Mutating a minibinder against a bacterial nucleotidyltransferase domain

The target is a bacterial polymerase beta nucleotidyltransferase domain-containing protein.

Target sequence: MPPGIKERLHLLTPLFEEGVLLVYLFGSLLKSEISRDVDLAVLPAKEDLGSLREKVYEALDTLRIDLVNLKTASPLLRFEVIKTGVLIYKKDEGIENDFELNTIKEYRDTIHLRKMQAKMLEERINRWS

Starting binder, 86 residues: MREELRRVAERYRPLLREELGSDALVDELIELLLEAAESGTRAAEHRLYKRMADVADDSDQAARVIGIIEEIEASGPYRRLRRAAQ

Backbone model:
């Protein structure tokens, strides 16, 4: 990964102002400076990223950028992005609130473990009553 | 009323503390819960749920913490405050 890529991410803001709702920086770049790629998760206004990928490559002068479309990402991936990532662009606060809240609640709904944990929680509360 | 909901939430403190390891974090989550109930806004709800996701070490812990908070949200005091906020 090219040196100084984190410092150059601000160059992308003009590209996000049309057709993009949210952008997160996520993945190994957040955990280690030796990451091979920059991971960006994008919530587009439309169904796909259009020409955004090409524009990002040009703006940063590198192909070592991994773009993930949050509209098509799995519930688990969306949850990991909002939990471990850094929001670097938002169109407005309402969009951020709605996306993140819906992501967390969808993740909750798909976990069978949560239902089993709720049963165990009830047993523990009764022990303290 | 806010204090009635706080009393309900305090019954869950031992479970939240076991997950989070900090009474300060439990205090913070309970206050965010009270704010979400009183305001009824998506923004307040987002602050609560985002904080639960952030303070958890991993996704399984996040799910357990959320599960505990959702038991409190199922309570009468919580539902009454949310309805009154509309």
């Amino acid at each position: 990964m090219p040196p100084g890529i984190k410092e150059r991410l601000h160059l992308l803001t003009p590209l996000f102002e049309e057709g993009v709702l949210l952008v997160y920086l996520f993945g190994s770049l957040l955990k280690s400076e030796i990451s091979r790629d920059v991971d960006l998760a994008v919530l587009p206004a439309k169904e796909d990223l259009g020409s955004l990928r090409e524009k990002v490559y040009e703006a940063l002068d590198t192909l070592r950028i991994d773009l993930v479309n949050l509209k098509t990402a799995s519930p688990l991936l969306r949850f990991e992005v909002i939990k471990t990532g850094v929001l670097i662009y938002k169109k407005d606060e309402g969009i951020e609130n709605d996306f993140e809240l819906n992501t967390i609640k969808e993740y909750r709904d798909t976990i069978h473990l949560r239902k089993m944990q709720a049963k165990m929680l009830e047993e523990r509360i009764n022990r303290w009553s | 009323m806010r204090e009635e909901l706080r009393r309900v939430a305090e019954r869950y403190r031992p479970l939240l503390r076991e997950e989070l390891g900090s009474d300060a974090l439990v205090d913070e989550l309970i206050e965010l819960l009270l704010e979400a109930a009183e305001s009824g806004t998506r923004a307040a709800e987002h602050r609560l749920y985002k904080r639960m996701a952030d303070v958890a070490d991993d996704s399984d812990q996040a799910a357990r913490v959320i599960g505990i908070i959702e038991e409190i949200e199922a309570s009468g005091p919580y539902r009454r405050l949310r309805r009154a906020a509309q």

All structures and outcomes here are model predictions, and none has been tested experimentally.

The first step is K50L, in helix 3 of the binder. K50 forms a salt bridge with target E100, packs against it, and hydrogen bonds to the backbone of target I82. The mutation is predicted to make the binder bind far worse. No reliable pose emerges, probably because leucine can supply neither the charge nor the hydrogen bond. The starting design remains the current lead.

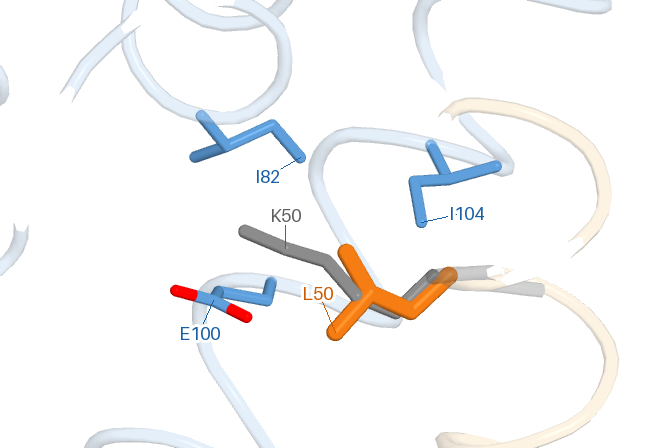
K50L near target I82, E100 and I104, with the old side chain gray, the new one orange and target residues blue. Here and below, any dashes link polar atoms that lie close in one sampled model; only those that persist from model to model count as bonds in the text.

R11H changes a helix 1 residue that has no steady contact with the target. With R11H, predicted binding holds about steady. Histidine finds no lasting partner either, and the mutation is dropped.

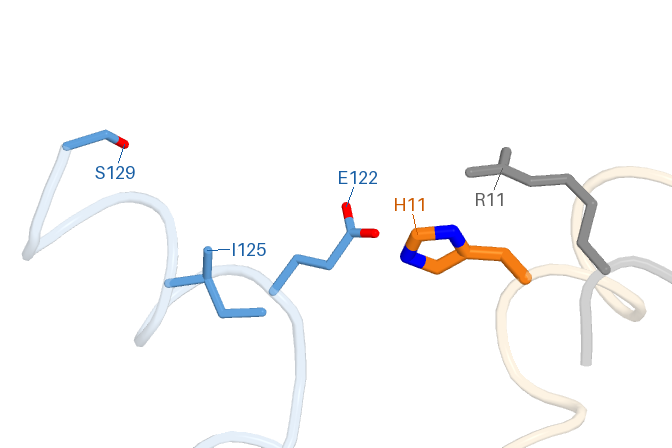
R11H with target E122, I125 and S129.

A53E is in helix 3, where alanine packs against target F79 and its backbone hydrogen bonds to target K83. The mutation is predicted to destabilize the complex. The model cannot place this variant with confidence, and a likely cause is the cost of burying a carboxylate beside an aromatic ring. A53 stays.

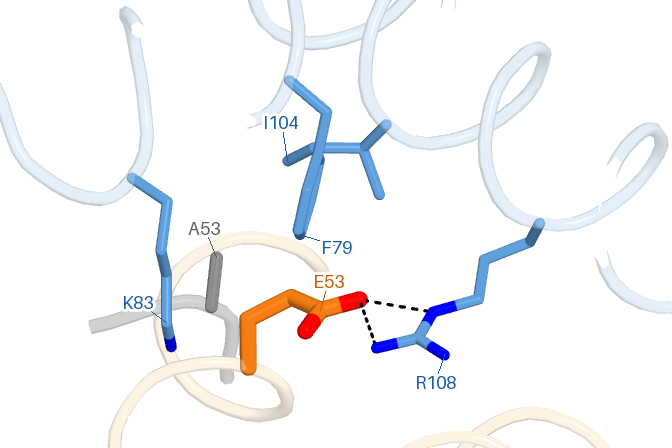
A53E with target F79, K83, I104 and R108.

I68W replaces a helix 4 residue with no consistent target contact. In this variant, the binder's modelled hold on the target is essentially unchanged. Even the large indole ring fails to engage the target, so I68 is kept.

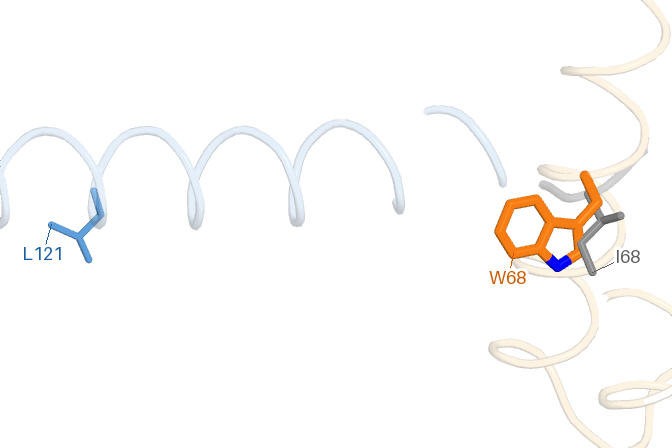
I68W with target L121.

Y49R alters a helix 3 tyrosine that lies against target L101, I104 and K105. It makes the design bind far worse in the prediction, leaving no dependable pose. Arginine presumably covers this largely hydrophobic patch poorly, and it would bring a positive charge close to target K105 and R108. Y49 stays.

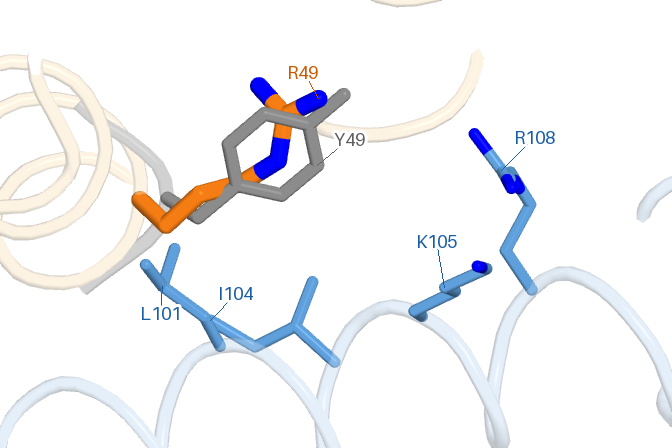
Y49R with target L101, I104, K105 and R108.

L15F returns to helix 1, at a leucine with no stable contact across the interface. With L15F, computed binding stays about level. Phenylalanine makes no regular contact either, and it is not carried forward.

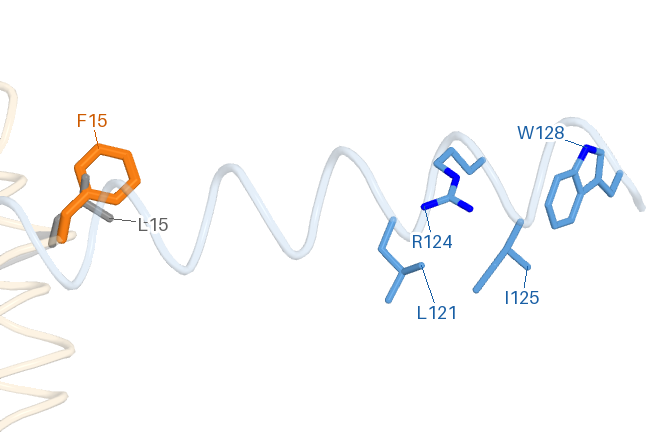
L15F with target L121, R124, I125 and W128.

A63Q lengthens a helix 4 residue that rests on target I111. The mutation leaves the modelled complex about as stable as before. Q63 packs against target Y107 as well as I111, and its backbone hydrogen bonds to target R108. Meanwhile, binder H46, Y49 and S59 lose their packing on target E100, K105 and Y107, respectively. The gains and losses appear to cancel, and A63 remains.

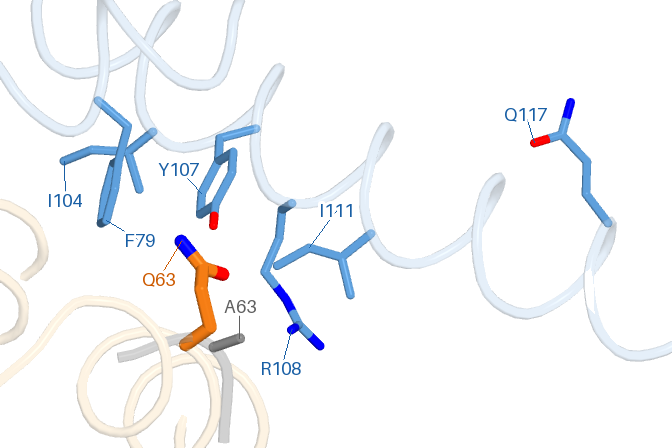
A63Q with target Y107, R108 and I111 among the surrounding residues.

I66F is also in helix 4, where isoleucine packs against target R108. In the I66F variant, the predicted hold on the target is stronger. The ring keeps that contact and reaches target I104, plausibly filling the space between a hydrophobic side chain and the arginine's long stem. Binder Y49 gains a hydrogen bond to target R108, and binder E70 gains one to target H112. Some packing is lost, between binder H46 and target E96 and between binder S59 and target F79 and Y107. This variant becomes the current lead.

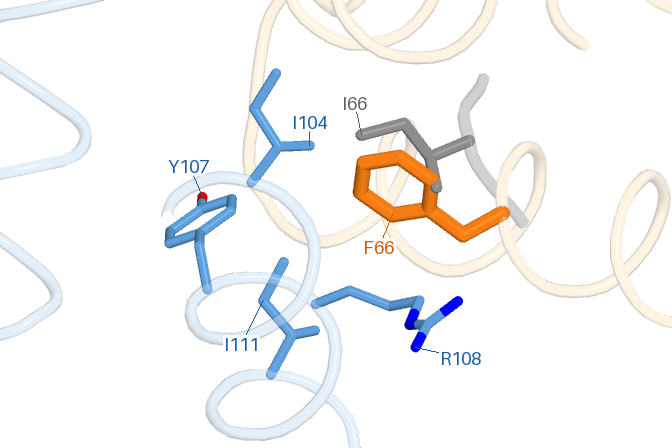
I66F with target I104, Y107, R108 and I111.

K50I is made on that lead, in which the lysine forms a salt bridge with target E100. The design is now expected to bind far worse. As with leucine, no convincing pose is found, which suggests that the missing charge matters more than the shape of the replacement. K50 is retained.

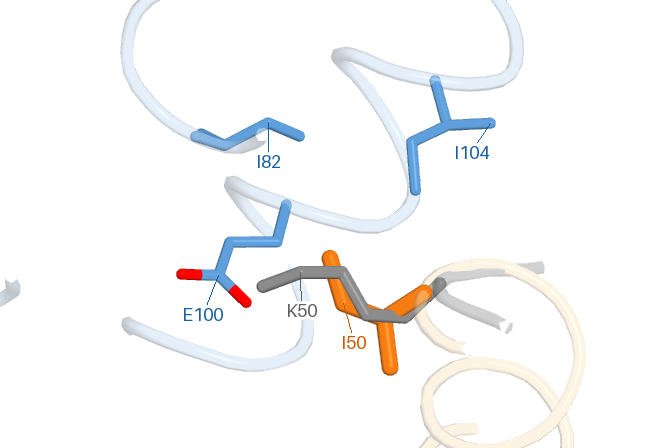
K50I with target I82, E100 and I104.

H46N changes a helix 3 histidine that both packs against and hydrogen bonds to target N97 and E100. With H46N, predicted binding weakens sharply. Asparagine keeps the hydrogen bonds and the packing on N97, losing only the packing on E100. That modest difference does not readily explain so large a drop. The current lead keeps H46.

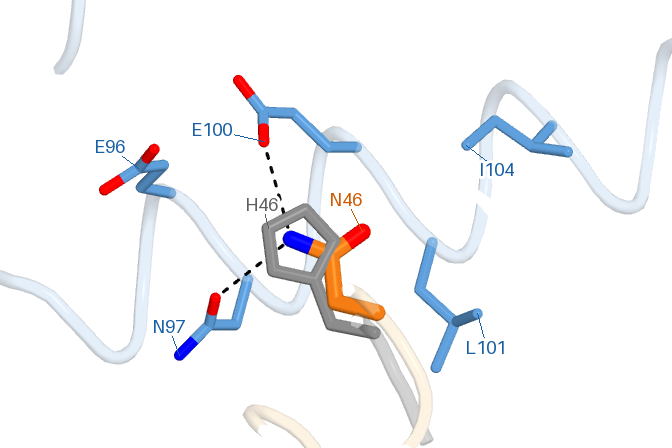
H46N with target E96, N97, E100, L101 and I104.

A62L enlarges a helix 4 alanine that only grazes target I111. The mutation stabilizes the computed complex. Leucine packs against target F79 and Y107, the aromatic residues that binder S59 stopped packing on when F66 arrived. Covering them with a nonpolar side chain is the likely benefit. A62L joins I66F in the current lead.

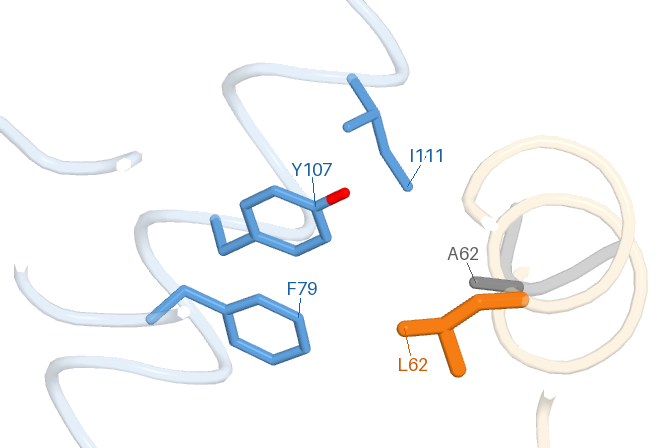
A62L with target F79, Y107 and I111.

D54L is in helix 3, where aspartate makes only marginal contact with target K83. In this variant, the binder's hold is predicted to be stronger. Leucine packs against K83, probably along the hydrocarbon part of the lysine. An acid might seem the natural partner here, but the aspartate had formed no steady salt bridge to give up. D54L is added to the current lead.

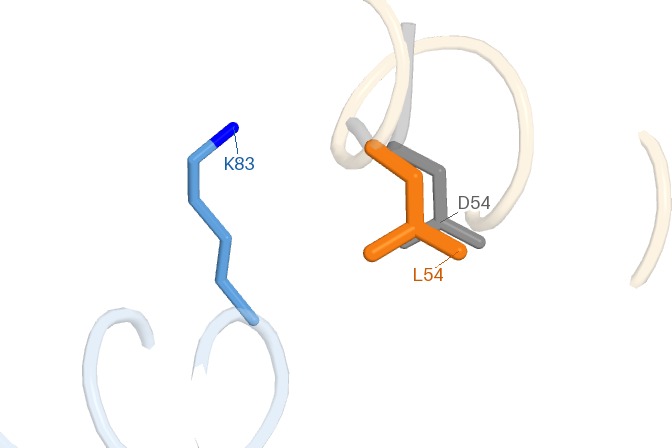
D54L with target K83.

R42F replaces a helix 3 arginine that packs against target D98 and L101, forms a salt bridge with D98 and hydrogen bonds to target N102. It makes the binder bind worse in the model. Phenylalanine preserves the packing but neither polar interaction, so the charged tip of the arginine seems to be doing useful work. R42 stays.

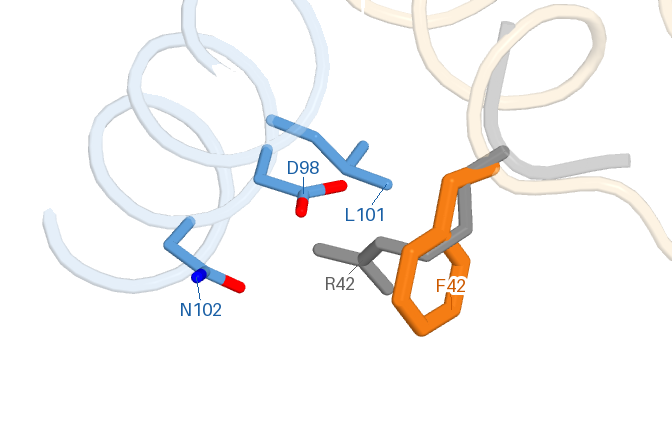
R42F with target D98, L101 and N102.

A53V changes the alanine that sits on target F79 and hydrogen bonds through its backbone to target K83. With A53V, predicted binding is about the same. Valine keeps both interactions and adds packing on target K83 and I104, but the pose shifts. Binder L54 comes off target K83, binder A63 comes off target I111, and binder D60 loses its salt bridge with target K115. Binder R42 also moves near the like charge of target K105. The site seems to tolerate a small nonpolar residue better than glutamate, though the extra bulk costs contacts elsewhere. A53 is kept.

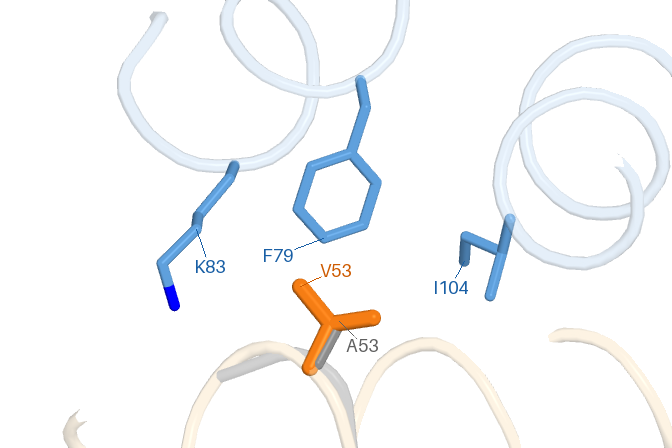
A53V with target F79, K83 and I104, the old binder laid onto the new pose.

A56V lies in the loop between helices 3 and 4, where the alanine backbone hydrogen bonds to target K83. The mutation leaves the predicted stability of the complex essentially unchanged. Valine keeps that bond, as expected for an interaction that needs no side chain. Binder D57 gains a salt bridge with target K83, binder K50 packs on target I82, and binder E70 moves away from the like charge of target D109. Against that, binder L62 and F66 lose their packing on target Y107 and I111, respectively. The mutation is not adopted.

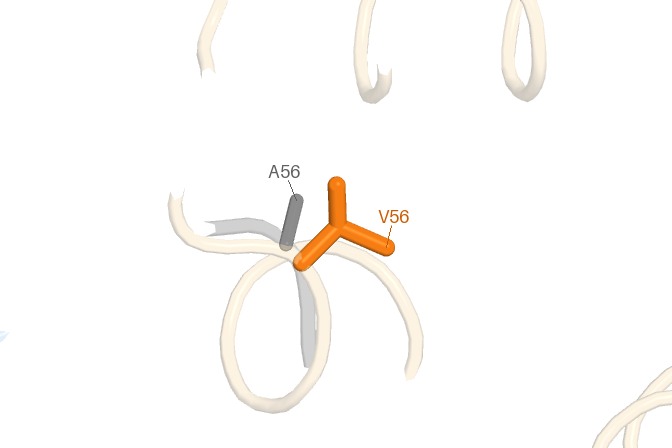
A56V, with no target residue close enough to be drawn.

K50V replaces the lysine that, in the current lead, pairs with target E100 and packs against target I104. In the K50V variant, the modelled hold is far weaker. Valine still touches I104, but the salt bridge is gone, and binder L54 loses contact with target K83. Leucine, isoleucine and valine all remove the charge and all fare badly, pointing to the E100 pairing as the common cause. K50 stays.

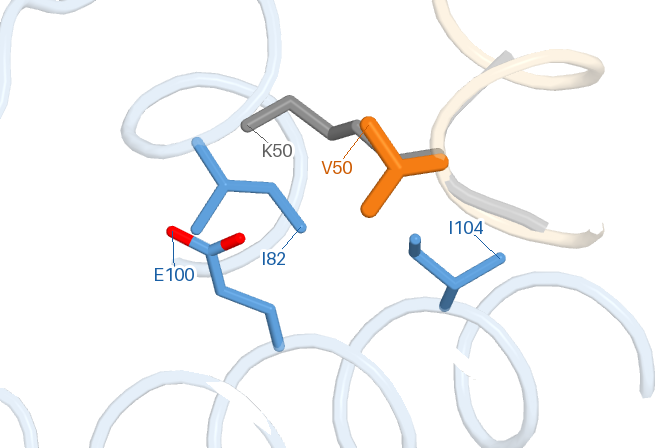
K50V with target I82, E100 and I104.

H46N is tried again, now with L54 and L62 present and the histidine still packed against and hydrogen bonded to target N97 and E100. This time it makes little difference to predicted binding. Asparagine again keeps the hydrogen bonds and loses the packing on E100, but it also packs on target L101 and hydrogen bonds to its backbone. Binder K50 gains a salt bridge with target E96 and trades packing on target I104 for packing on E100. These contacts, or the added leucines, may cushion the change, though the conflicting results leave this position uncertain. H46 is retained.

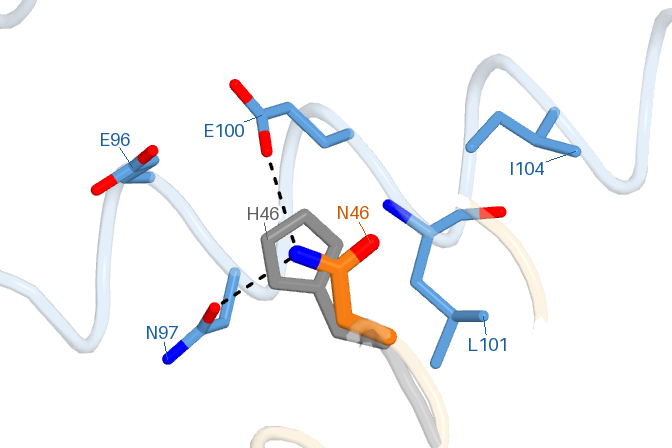
H46N with target E96, N97, E100, L101 and I104, the old binder laid onto the new pose.

The best design overall carries D54L, A62L and I66F. It is predicted to bind far better than the starting design, and its interface is modelled with confidence.

Final sequence: MREELRRVAERYRPLLREELGSDALVDELIELLLEAAESGTRAAEHRLYKRMALVADDSDQLARVFGIIEEIEASGPYRRLRRAAQ

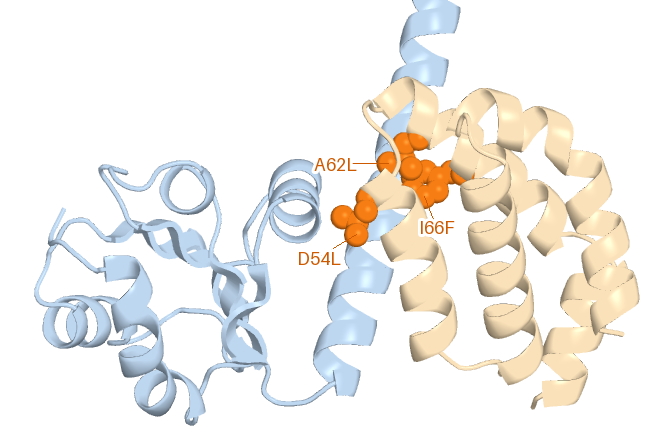
The final complex, with the target pale blue, the binder pale orange and the side chains changed by D54L, A62L and I66F as orange spheres.

The predictions favor a binder that combines polar anchors with hydrophobic packing along helices 3 and 4. On the binder, they favor lysine at 50 for target E100, arginine at 42 for target D98 and N102, and tyrosine at 49 over target L101, I104 and K105. Histidine is the safer choice at 46, facing target N97 and E100. Binder E45, D60 and E70 form salt bridges with target K105, K115 and R108, but their importance was not tested.

The predicted gains come from nonpolar side chains at lightly engaged positions: phenylalanine at 66 against target I104, R108 and I111, leucine at 62 against target F79 and Y107, and leucine at 54 against target K83. Alanine suffices at 53, 56 and 63, and the mutations tried at 11, 15 and 68 offer nothing. The models argue against hydrophobic replacements for binder K50 or R42, arginine in place of Y49, and glutamate at 53.